Scientist: The target is a helicase helix-turn-helix domain-containing protein from Clostridiaceae, and the binder is a nanobody, numbered sequentially along its chain.

Target: MAGEKRKKVIIDNETRKVDEIAIDMLKNNIKIDEVSKEIEVSISTILGYVTDYIKEFGENGFNINLNDFYNEEEEETILKAINKVGYEKISLIKKELPDYIKYEAIRAVILKEFFKA

Starting nanobody: QVQLVESGGGLVQAGGSLRLSCAASGRIPRFYTNGWFRQAPGKEREFVAVVDWSGTTTDYAHSVKGRFTISRDNAKNTVYLQMNSLKPEDTAVYYCAVLYPSGGSYIVEYWGQGTQVTVSS

The predicted pose of the binder on its target:
């Protein structure tokens, strides 16, 4: 005695990259912390995906409050570190900074510099 | 995209001075640095000078130290190269650049079109 409805097949494109999924969710106004939880990827990594997207395609209306990730003093300190070692390898930037400055702060500073460029 | 336009080149006698300017037509992320390169006839393009976005950290090629000064005016979005005590071997097309450090060297993100500097003896 069972009444079961057919479910739609959920996944048919396993080659789709996680960054493309994160970008699509952000463009649909899903908040970055919700994206992080849903796709099980850190906020720092998602900020990296957004940065790469903007570099390739230009700014496209992402709804992320970057000021939540750092204060003015941290921003200045991060920019000086980036000027020393470059922006490409975030682990090298992290090594130049006090331990309390998190990866997501570094990512957010880089991304803010590309927003409205 | 950013466009870089150099000006201030020309003909000058040895021992003279020139000031080059590089105006940017867009916002440049502050983690980039600005620099000058030059290319003499038959030679490869070579580094001349760099300055960070704050204007406080500079570096120079050995051949120009003490004679050239790089500076920037962020309000005008412009970078300068003051060239003093010019020598015939300074004759080149001078290019401004937007660049960043990578692995102990620099990667150039944007080049300007170049301005000719000719130093006569």
């Amino acid at each position: 005695m069972a009444g079961e409805k057919r479910k739609k097949v959920i996944i048919d494109n396993e080659t789709r990259k996680v960054d493309e999924i994160a970008i699509d969710m952000l463009k649909n106004n899903i908040k970055i912390d919700e994206v992080s939880k849903e796709i099980e990827v850190s906020i720092s990594t998602i900020l990296g995906y957004v940065t790469d997207y903007i570099k390739e395609f230009g700014e496209n209306g992402f709804n992320i409050n970057l000021n939540d990730f750092y204060n003015e003093e941290e921003e200045e300190t991060i920019l000086k570190a980036i000027n020393k070692v470059g922006y490409e390898k975030i682990s090298l930037i992290k090594k130049e900074l006090p331990d309390y400055i998190k990866y997501e702060a570094i990512r957010a500073v880089i991304l803010k510099e590309f927003f409205k460029a | 995209q950013v466009q870089l336009v150099e000006s201030g080149g020309g003909l000058v006698q040895a021992g003279g001075s020139l000031r080059l300017s590089c105006a940017a037509s867009g916002r440049i992320p502050r983690f980039y640095t600005n620099g000058w390169f030059r290319q003499a006839p038959g030679k490869e393009r070579e580094f001349v000078a760099v300055v960070d976005w704050s204007g406080t950290t500079t570096d120079y090629a050995h051949s120009v130290k003490g004679r050239f000064t790089i500076s920037r005016d962020n309000a005008k979005n412009t970078v300068y190269l003051q060239m003093n005590s010019l020598k015939p071997e300074d004759t080149a097309v001078y290019y401004c650049a937007v660049l960043y450090p990578s692995g102990g060297s620099y990667i150039v993100e944007y080049w300007g079109q170049g301005t000719q500097v000719t130093v006569s003896s």

How does it sit?

Colleague: Every structure and binding change here is computed, with none confirmed by measurement. In CDR1, Arg27 and Arg30 form salt bridges with target Glu113, and Arg30 also pairs with target Glu75. Pro29, Phe31 and Tyr32 cover a patch that includes the target's Ile82, Tyr87 and Phe114. Trp53 in CDR2 rests on target Leu79, while CDR3 lies along the target's Lys84 to Glu88.

Scientist: Is Thr33→Trp in CDR1 worth synthesizing if I want tighter binding?

Colleague: Yes, it is predicted to bind better. Threonine makes no steady contact, whereas tryptophan reaches target Asn83, packing against it and hydrogen-bonding to its backbone. That reach apparently outweighs some contacts lost by the binder's Arg27 and Arg30. This variant becomes the template, the best design so far.

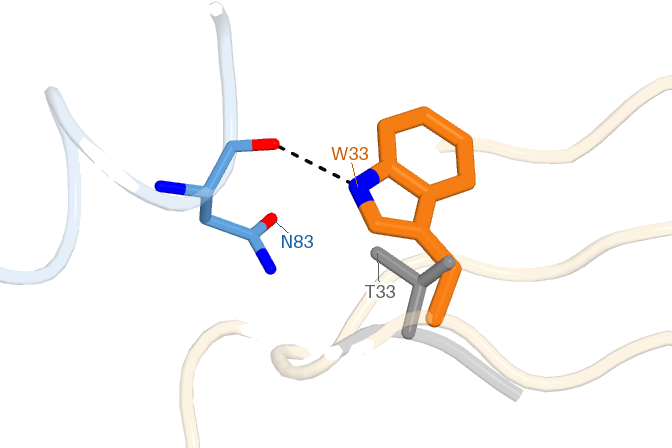
Thr33→Trp beside target Asn83, with the old side chain gray, the new one orange and target residues blue. Each close-up shows one of several predicted models, with close polar atoms joined by dashes; some don't hold up in repeat predictions, and the text doesn't count them.

Scientist: Does Phe31→Val give better affinity than the template has?

Colleague: Yes, predicted affinity improves. Valine keeps the ring's contacts with target Ile82, Tyr87, Glu113 and Phe114, giving up Ile110. The smaller side chain may let the loop settle, since binder Arg30 regains target Leu79 and binder Tyr32 reaches target Phe114, although Trp33 loses its backbone hydrogen bond. Val31 joins the template.

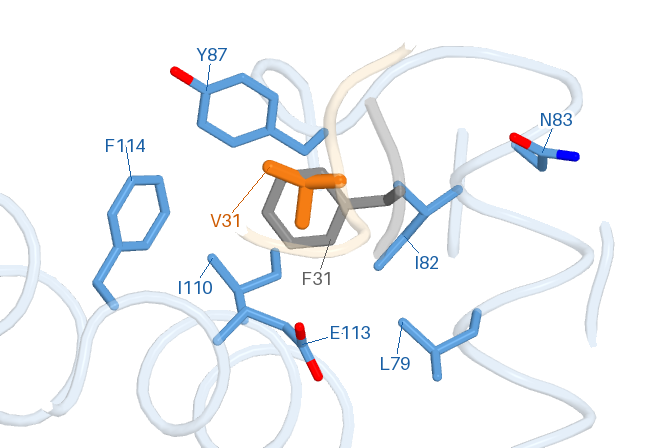
Phe31→Val among target Ile82, Tyr87, Ile110, Glu113 and Phe114.

Scientist: What do Trp53→Tyr and, in CDR3, Ile107→Lys do to the strength of the complex?

Colleague: They strengthen it in the model. Isoleucine only grazes target Glu88, while positively charged lysine forms a salt bridge with it. Tyr53 gives up tryptophan's packing on target Leu79 and Asn83 and its hydrogen bond to Asn83, but binder Trp33 recovers its bond to that residue's backbone. Neither change can take sole credit, and both carry forward.

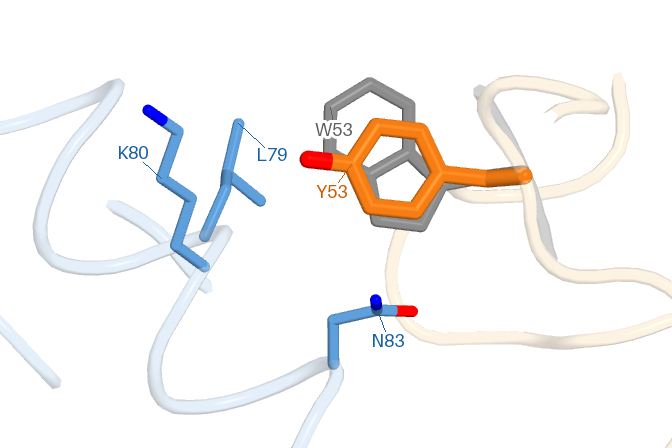
Trp53→Tyr near target Leu79, Lys80 and Asn83.

Scientist: Is Val31→Leu with Glu109→Tyr in CDR3 a gain, a loss or neutral?

Colleague: A large predicted loss, with no reliable binding pose. Leucine might crowd valine's place between target Ile82 and Phe114, but tyrosine also adds bulk where glutamate skims target Lys55 and Tyr87. Either could be responsible.

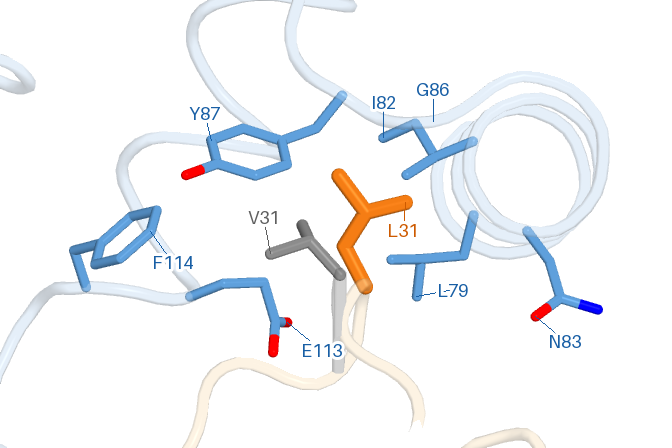
Val31→Leu overlaid on the template's pose, near target Ile82, Tyr87 and Phe114.

Scientist: Should Tyr32→Asn with Glu109→Gly enhance or reduce affinity?

Colleague: They are expected to reduce it sharply, and the binder's placement becomes uncertain. Asparagine lacks the ring that lies against target Tyr87 and Phe114, and glycine may loosen CDR3. Their effects can't be separated.

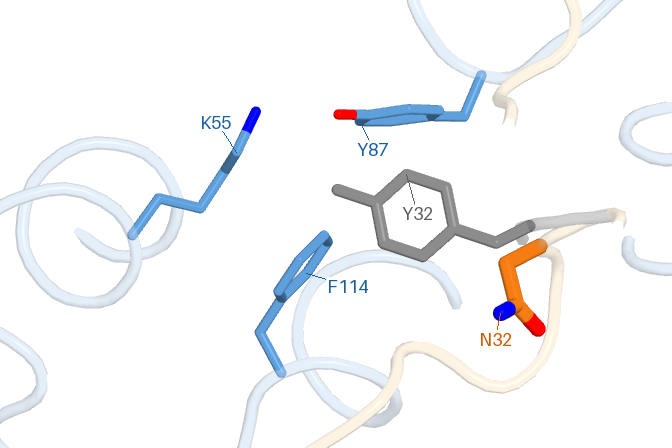
Tyr32→Asn overlaid on the template's pose, near target Lys55, Tyr87 and Phe114.

Scientist: Can Arg30→Gln out-bind the template?

Colleague: No, it is predicted to fall short. Glutamine keeps the packing on target Leu79 and Glu113 and the backbone hydrogen bond to Glu113, but loses both salt bridges. Those seem to matter more than relieving arginine's possible repulsion from nearby target Lys112.

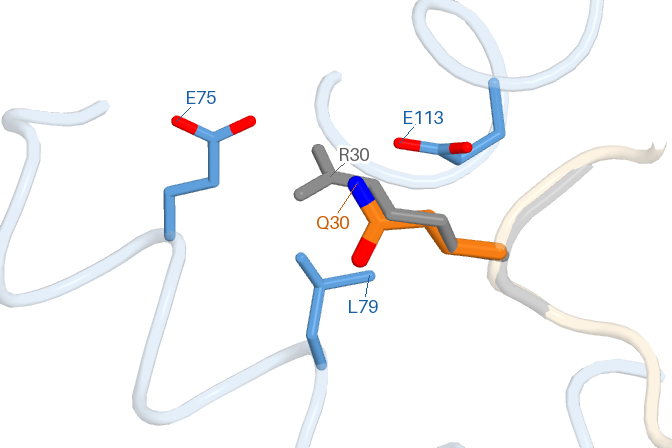
Arg30→Gln beside target Glu75, Leu79 and Glu113.

Scientist: Would Tyr32→Phe be worth making for tighter binding?

Colleague: Probably not, as computed binding looks unchanged. Phenylalanine loses the hydrogen bond to target Tyr87 but still lies against Tyr87 and Phe114, suggesting that the ring matters more than the hydroxyl. The template keeps tyrosine.

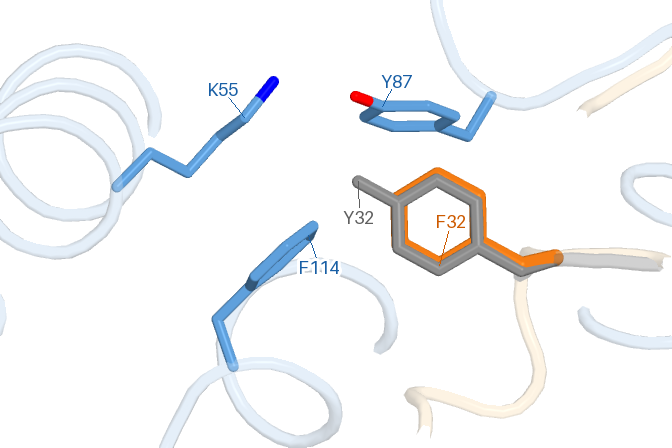
Tyr32→Phe near target Lys55, Tyr87 and Phe114.

Scientist: Does Tyr53→Leu improve on the template's affinity?

Colleague: No, predicted affinity is poorer. Both side chains only brush target Asn83, and binder Lys107 even adds packing against target Glu88, so the contacts don't explain the drop.

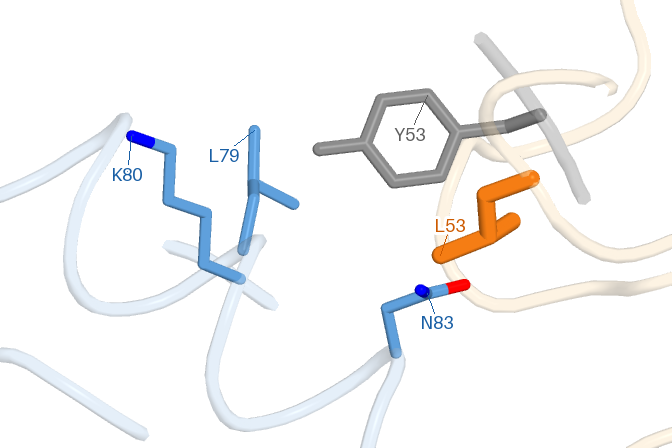
Tyr53→Leu near target Leu79, Lys80 and Asn83.

Scientist: What does Ser102→Asn in CDR3 do to the complex's strength?

Colleague: Nothing notable in the prediction. Both small polar residues make only glancing contact with target Glu88, so this position probably contributes little now. Serine stays.

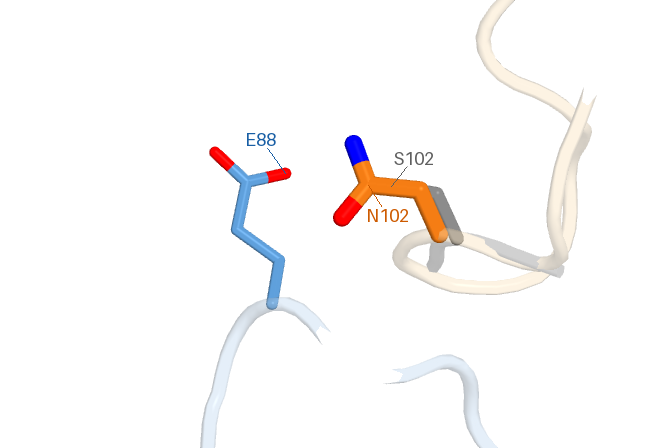
Ser102→Asn beside target Glu88.

Scientist: How would you label Arg30→Leu with Val31→Ala: gain, loss or neutral?

Colleague: A heavy predicted loss, with no convincing pose. Leucine can't form salt bridges with target Glu75 and Glu113, and alanine offers less surface to target Ile82, Tyr87 and Phe114. Both could plausibly weaken CDR1's hold.

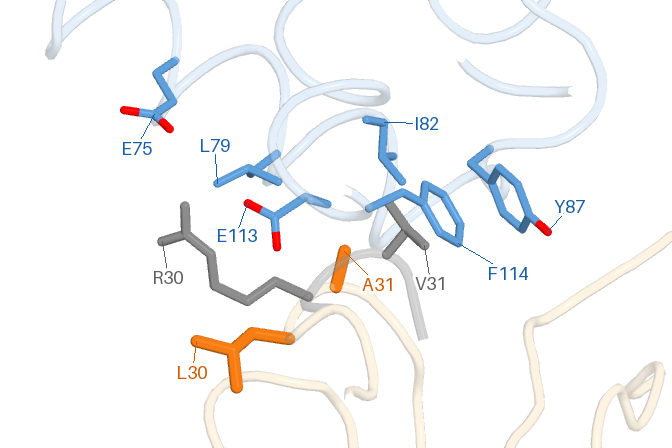
Arg30→Leu and Val31→Ala overlaid on the template's pose, near target Glu75, Ile82, Tyr87, Glu113 and Phe114.

Scientist: Is Pro29→Arg with Trp33→Thr likely to be enhancing or reducing?

Colleague: Expected to be strongly reducing, and the model can't place the binder with confidence. Threonine undoes the earlier extension toward target Asn83. Arginine puts a flexible, charged chain where rigid proline rests on target Glu113 and Phe114, which may add to the cost.

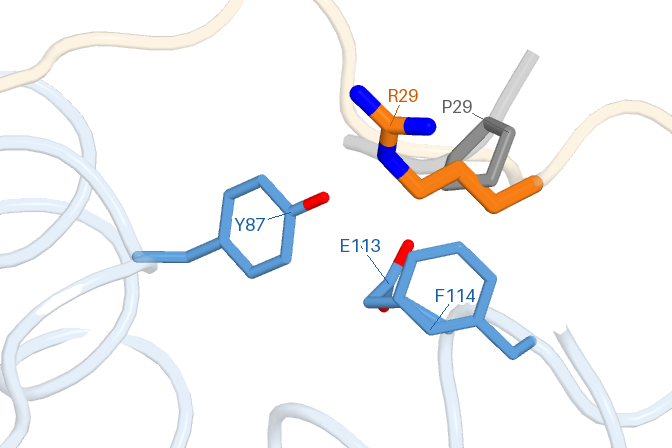
Pro29→Arg overlaid on the template's pose, near target Tyr87, Glu113 and Phe114.

Scientist: Could Arg30→His with Asp52→His in CDR2 beat the template?

Colleague: No, modelled binding is weaker. His30, probably mostly uncharged, keeps the packing but loses both salt bridges. His52 touches and hydrogen-bonds to target Asn83 as aspartate does, yet binder Trp33 loses its packing and a hydrogen bond there. New hydrogen bonds, from His30's backbone to target Asn83 and from binder Glu109 to target Tyr87, apparently don't compensate.

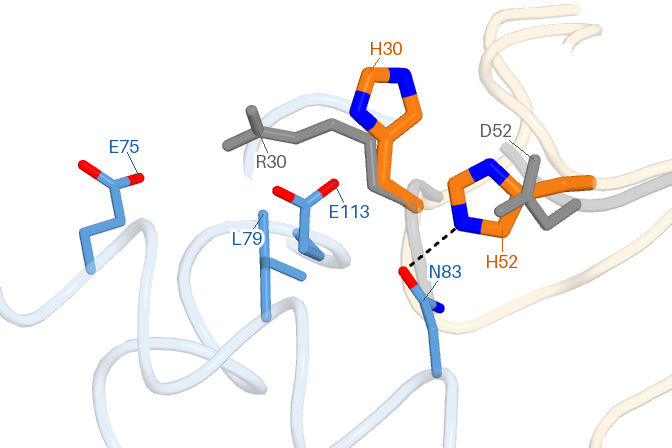
Arg30→His and Asp52→His near target Glu75, Leu79, Asn83 and Glu113.

Scientist: Is Val31→Thr with Asp52→Pro worth synthesizing?

Colleague: No, it is predicted to bind far worse. Threonine brings a hydroxyl into a largely nonpolar patch, trading target Phe114 for Ile110. Proline loses aspartate's hydrogen bond to target Asn83, though the backbones of binder Tyr53 and Ser54 now bond there. Binder Tyr32 and Trp33 also lose hydrogen bonds, so the disturbance seems to span both loops.

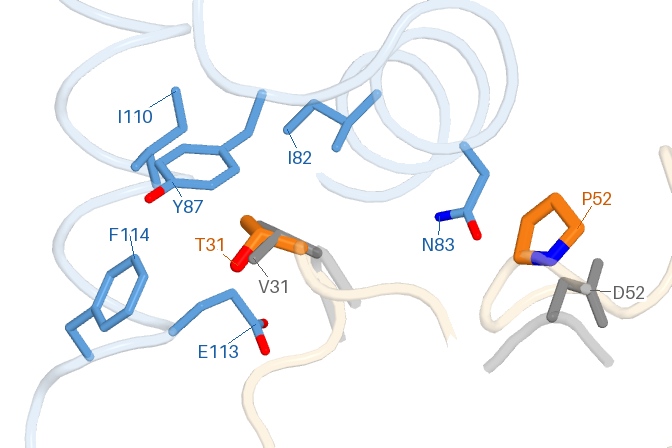
Val31→Thr and Asp52→Pro near target Ile82, Asn83, Tyr87, Ile110 and Phe114.

Scientist: Does Val31→Phe give better affinity in the present template?

Colleague: No, computed affinity falls. Phenylalanine keeps all of valine's partners and adds target Ile110, so touching more residues isn't enough. Together with the earlier swap in the opposite direction, this suggests a compact side chain fits better.

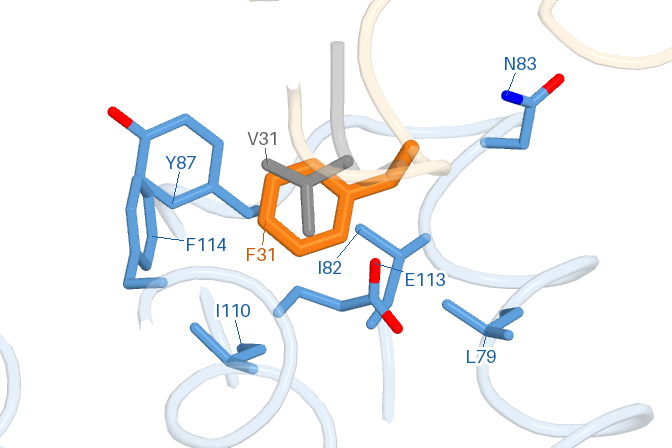
Val31→Phe among target Ile82, Tyr87, Ile110, Glu113 and Phe114.

Scientist: How does Tyr100→Leu in CDR3 affect the complex's strength?

Colleague: It weakens it greatly in the prediction. Leucine still touches target Tyr87 and Glu88, but at target Asn83, binder Trp33 loses its packing and Asp52 its hydrogen bond. The broad, flat ring may help position the neighbouring loops.

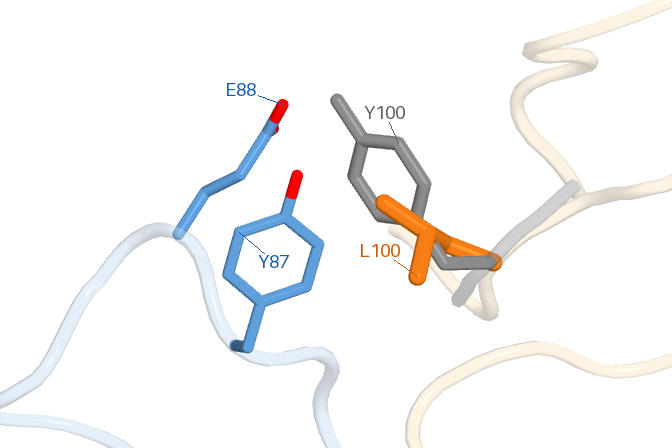
Tyr100→Leu beside target Tyr87 and Glu88.

Scientist: Is Glu109→Pro a gain, a loss or neutral?

Colleague: A predicted loss. The faint contacts with target Lys55 and Tyr87 disappear, as does binder Trp33's bond to the backbone of target Asn83, although Lys107 gains packing on target Glu88. With so little direct contact at stake, proline's constraint on the backbone may be the cause.

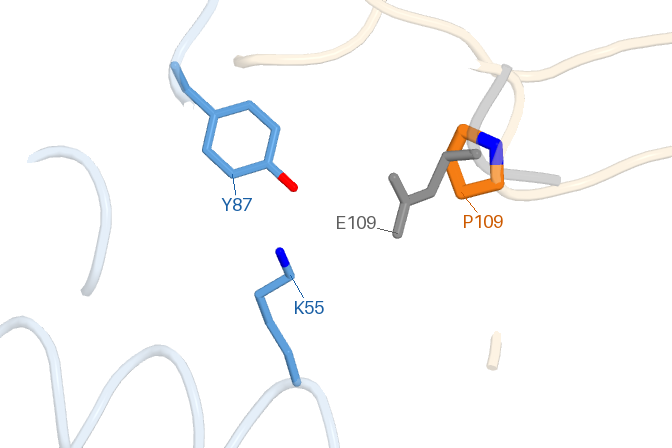
Glu109→Pro near target Lys55 and Tyr87.

Scientist: Would Arg30→Asn enhance or reduce affinity?

Colleague: It is expected to reduce it. Short, neutral asparagine keeps its packing and backbone hydrogen bond with target Glu113, but loses both salt bridges and no longer reaches target Leu79. As with glutamine, the missing charge is the likely reason.

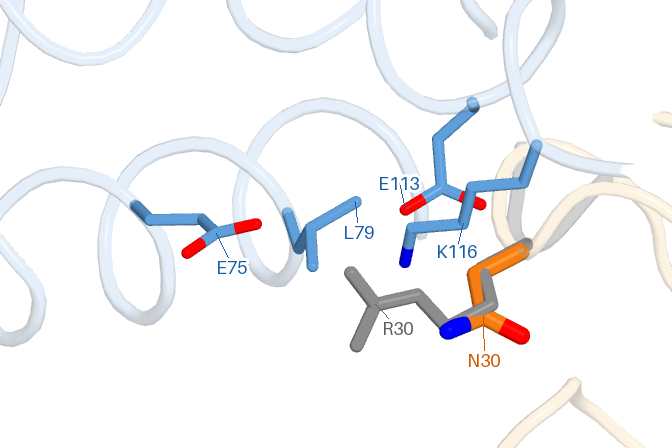
Arg30→Asn near target Glu75, Leu79, Glu113 and Lys116.

Scientist: Can Pro29→Leu with Arg30→Lys out-bind the template?

Colleague: No, it falls far short in the model. Leucine keeps proline's partners and adds target Ala117. Lysine, despite its charge, forms neither of arginine's salt bridges. Although Lys30 and Tyr53 gain backbone hydrogen bonds to target Asn83, binder Val31 and Tyr32 lose target Phe114, and Tyr32 loses its bond to target Tyr87. CDR1 seems to shift, and either change could be the cause.

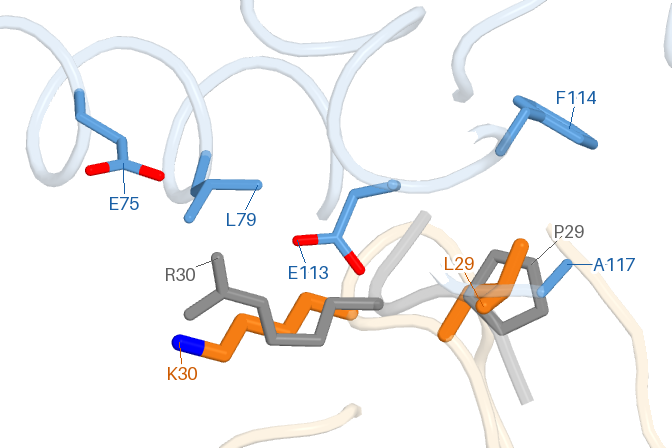
Pro29→Leu and Arg30→Lys near target Glu75, Leu79, Glu113, Phe114 and Ala117.

Scientist: Is Pro101→Leu in CDR3 worth making for tighter binding?

Colleague: No, it is predicted to bind worse. Proline lies against target Val85 and Gly86, while leucine touches only Val85. Binder Lys107 loses its salt bridge, and Tyr32 and Trp33 each lose a hydrogen bond, suggesting that proline holds CDR3 in a useful shape.

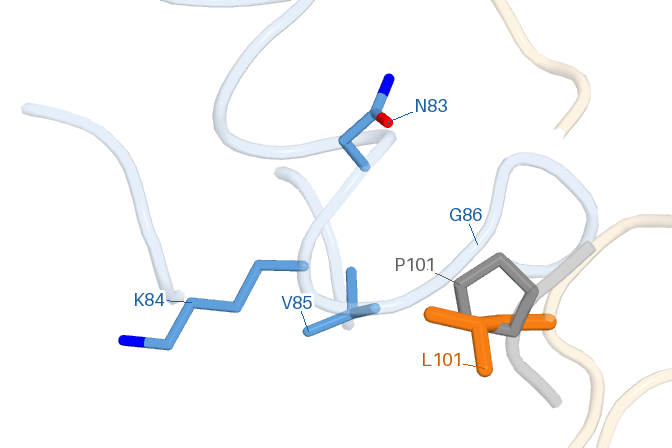
Pro101→Leu beside target Asn83, Lys84, Val85 and Gly86.

Scientist: Which design comes out best overall?

Colleague: The one carrying Thr33→Trp, Phe31→Val, Trp53→Tyr and Ile107→Lys. It has a confidently modelled interface and is predicted to bind far better than the starting design.

Final nanobody: QVQLVESGGGLVQAGGSLRLSCAASGRIPRVYWNGWFRQAPGKEREFVAVVDYSGTTTDYAHSVKGRFTISRDNAKNTVYLQMNSLKPEDTAVYYCAVLYPSGGSYKVEYWGQGTQVTVSS

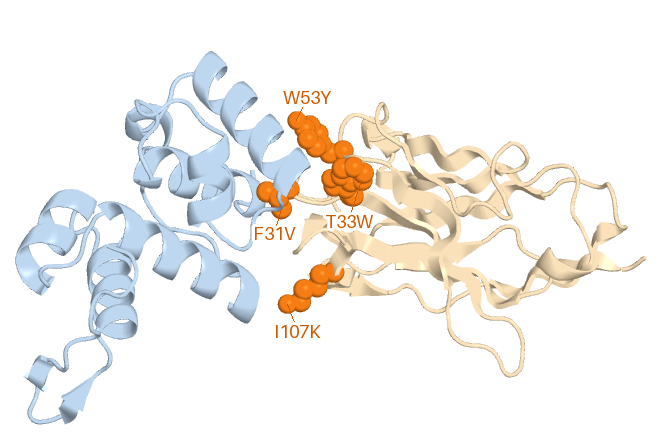
The whole final complex, with the target pale blue, the binder pale orange and side chains that differ from the start as orange spheres.

Scientist: So what does this target want from a binder?

Colleague: The predictions favor a CDR1 that matches both its acidic and its nonpolar surfaces. Binder Arg30 pairs with target Glu75 and Glu113, with Arg27 also engaging Glu113. On the patch around target Ile82, Tyr87 and Phe114, they favor Pro29, a compact nonpolar Val31 and an aromatic ring at 32, either tyrosine or phenylalanine. Target Asn83 is met by binder Trp33 and the hydrogen-bonding Asp52, and tyrosine is preferred to leucine at 53. In CDR3, they favor aromatic Tyr100 and rigid Pro101, while Lys107, tested only alongside Tyr53, complements target Glu88. Position 102 accepts serine or asparagine.

The predictions argue against neutral residues at 30, phenylalanine at 31, leucine at 100 or 101, and proline at 109. Several of these keep much of their local packing while contacts elsewhere give way, so each change needs judging across the whole interface.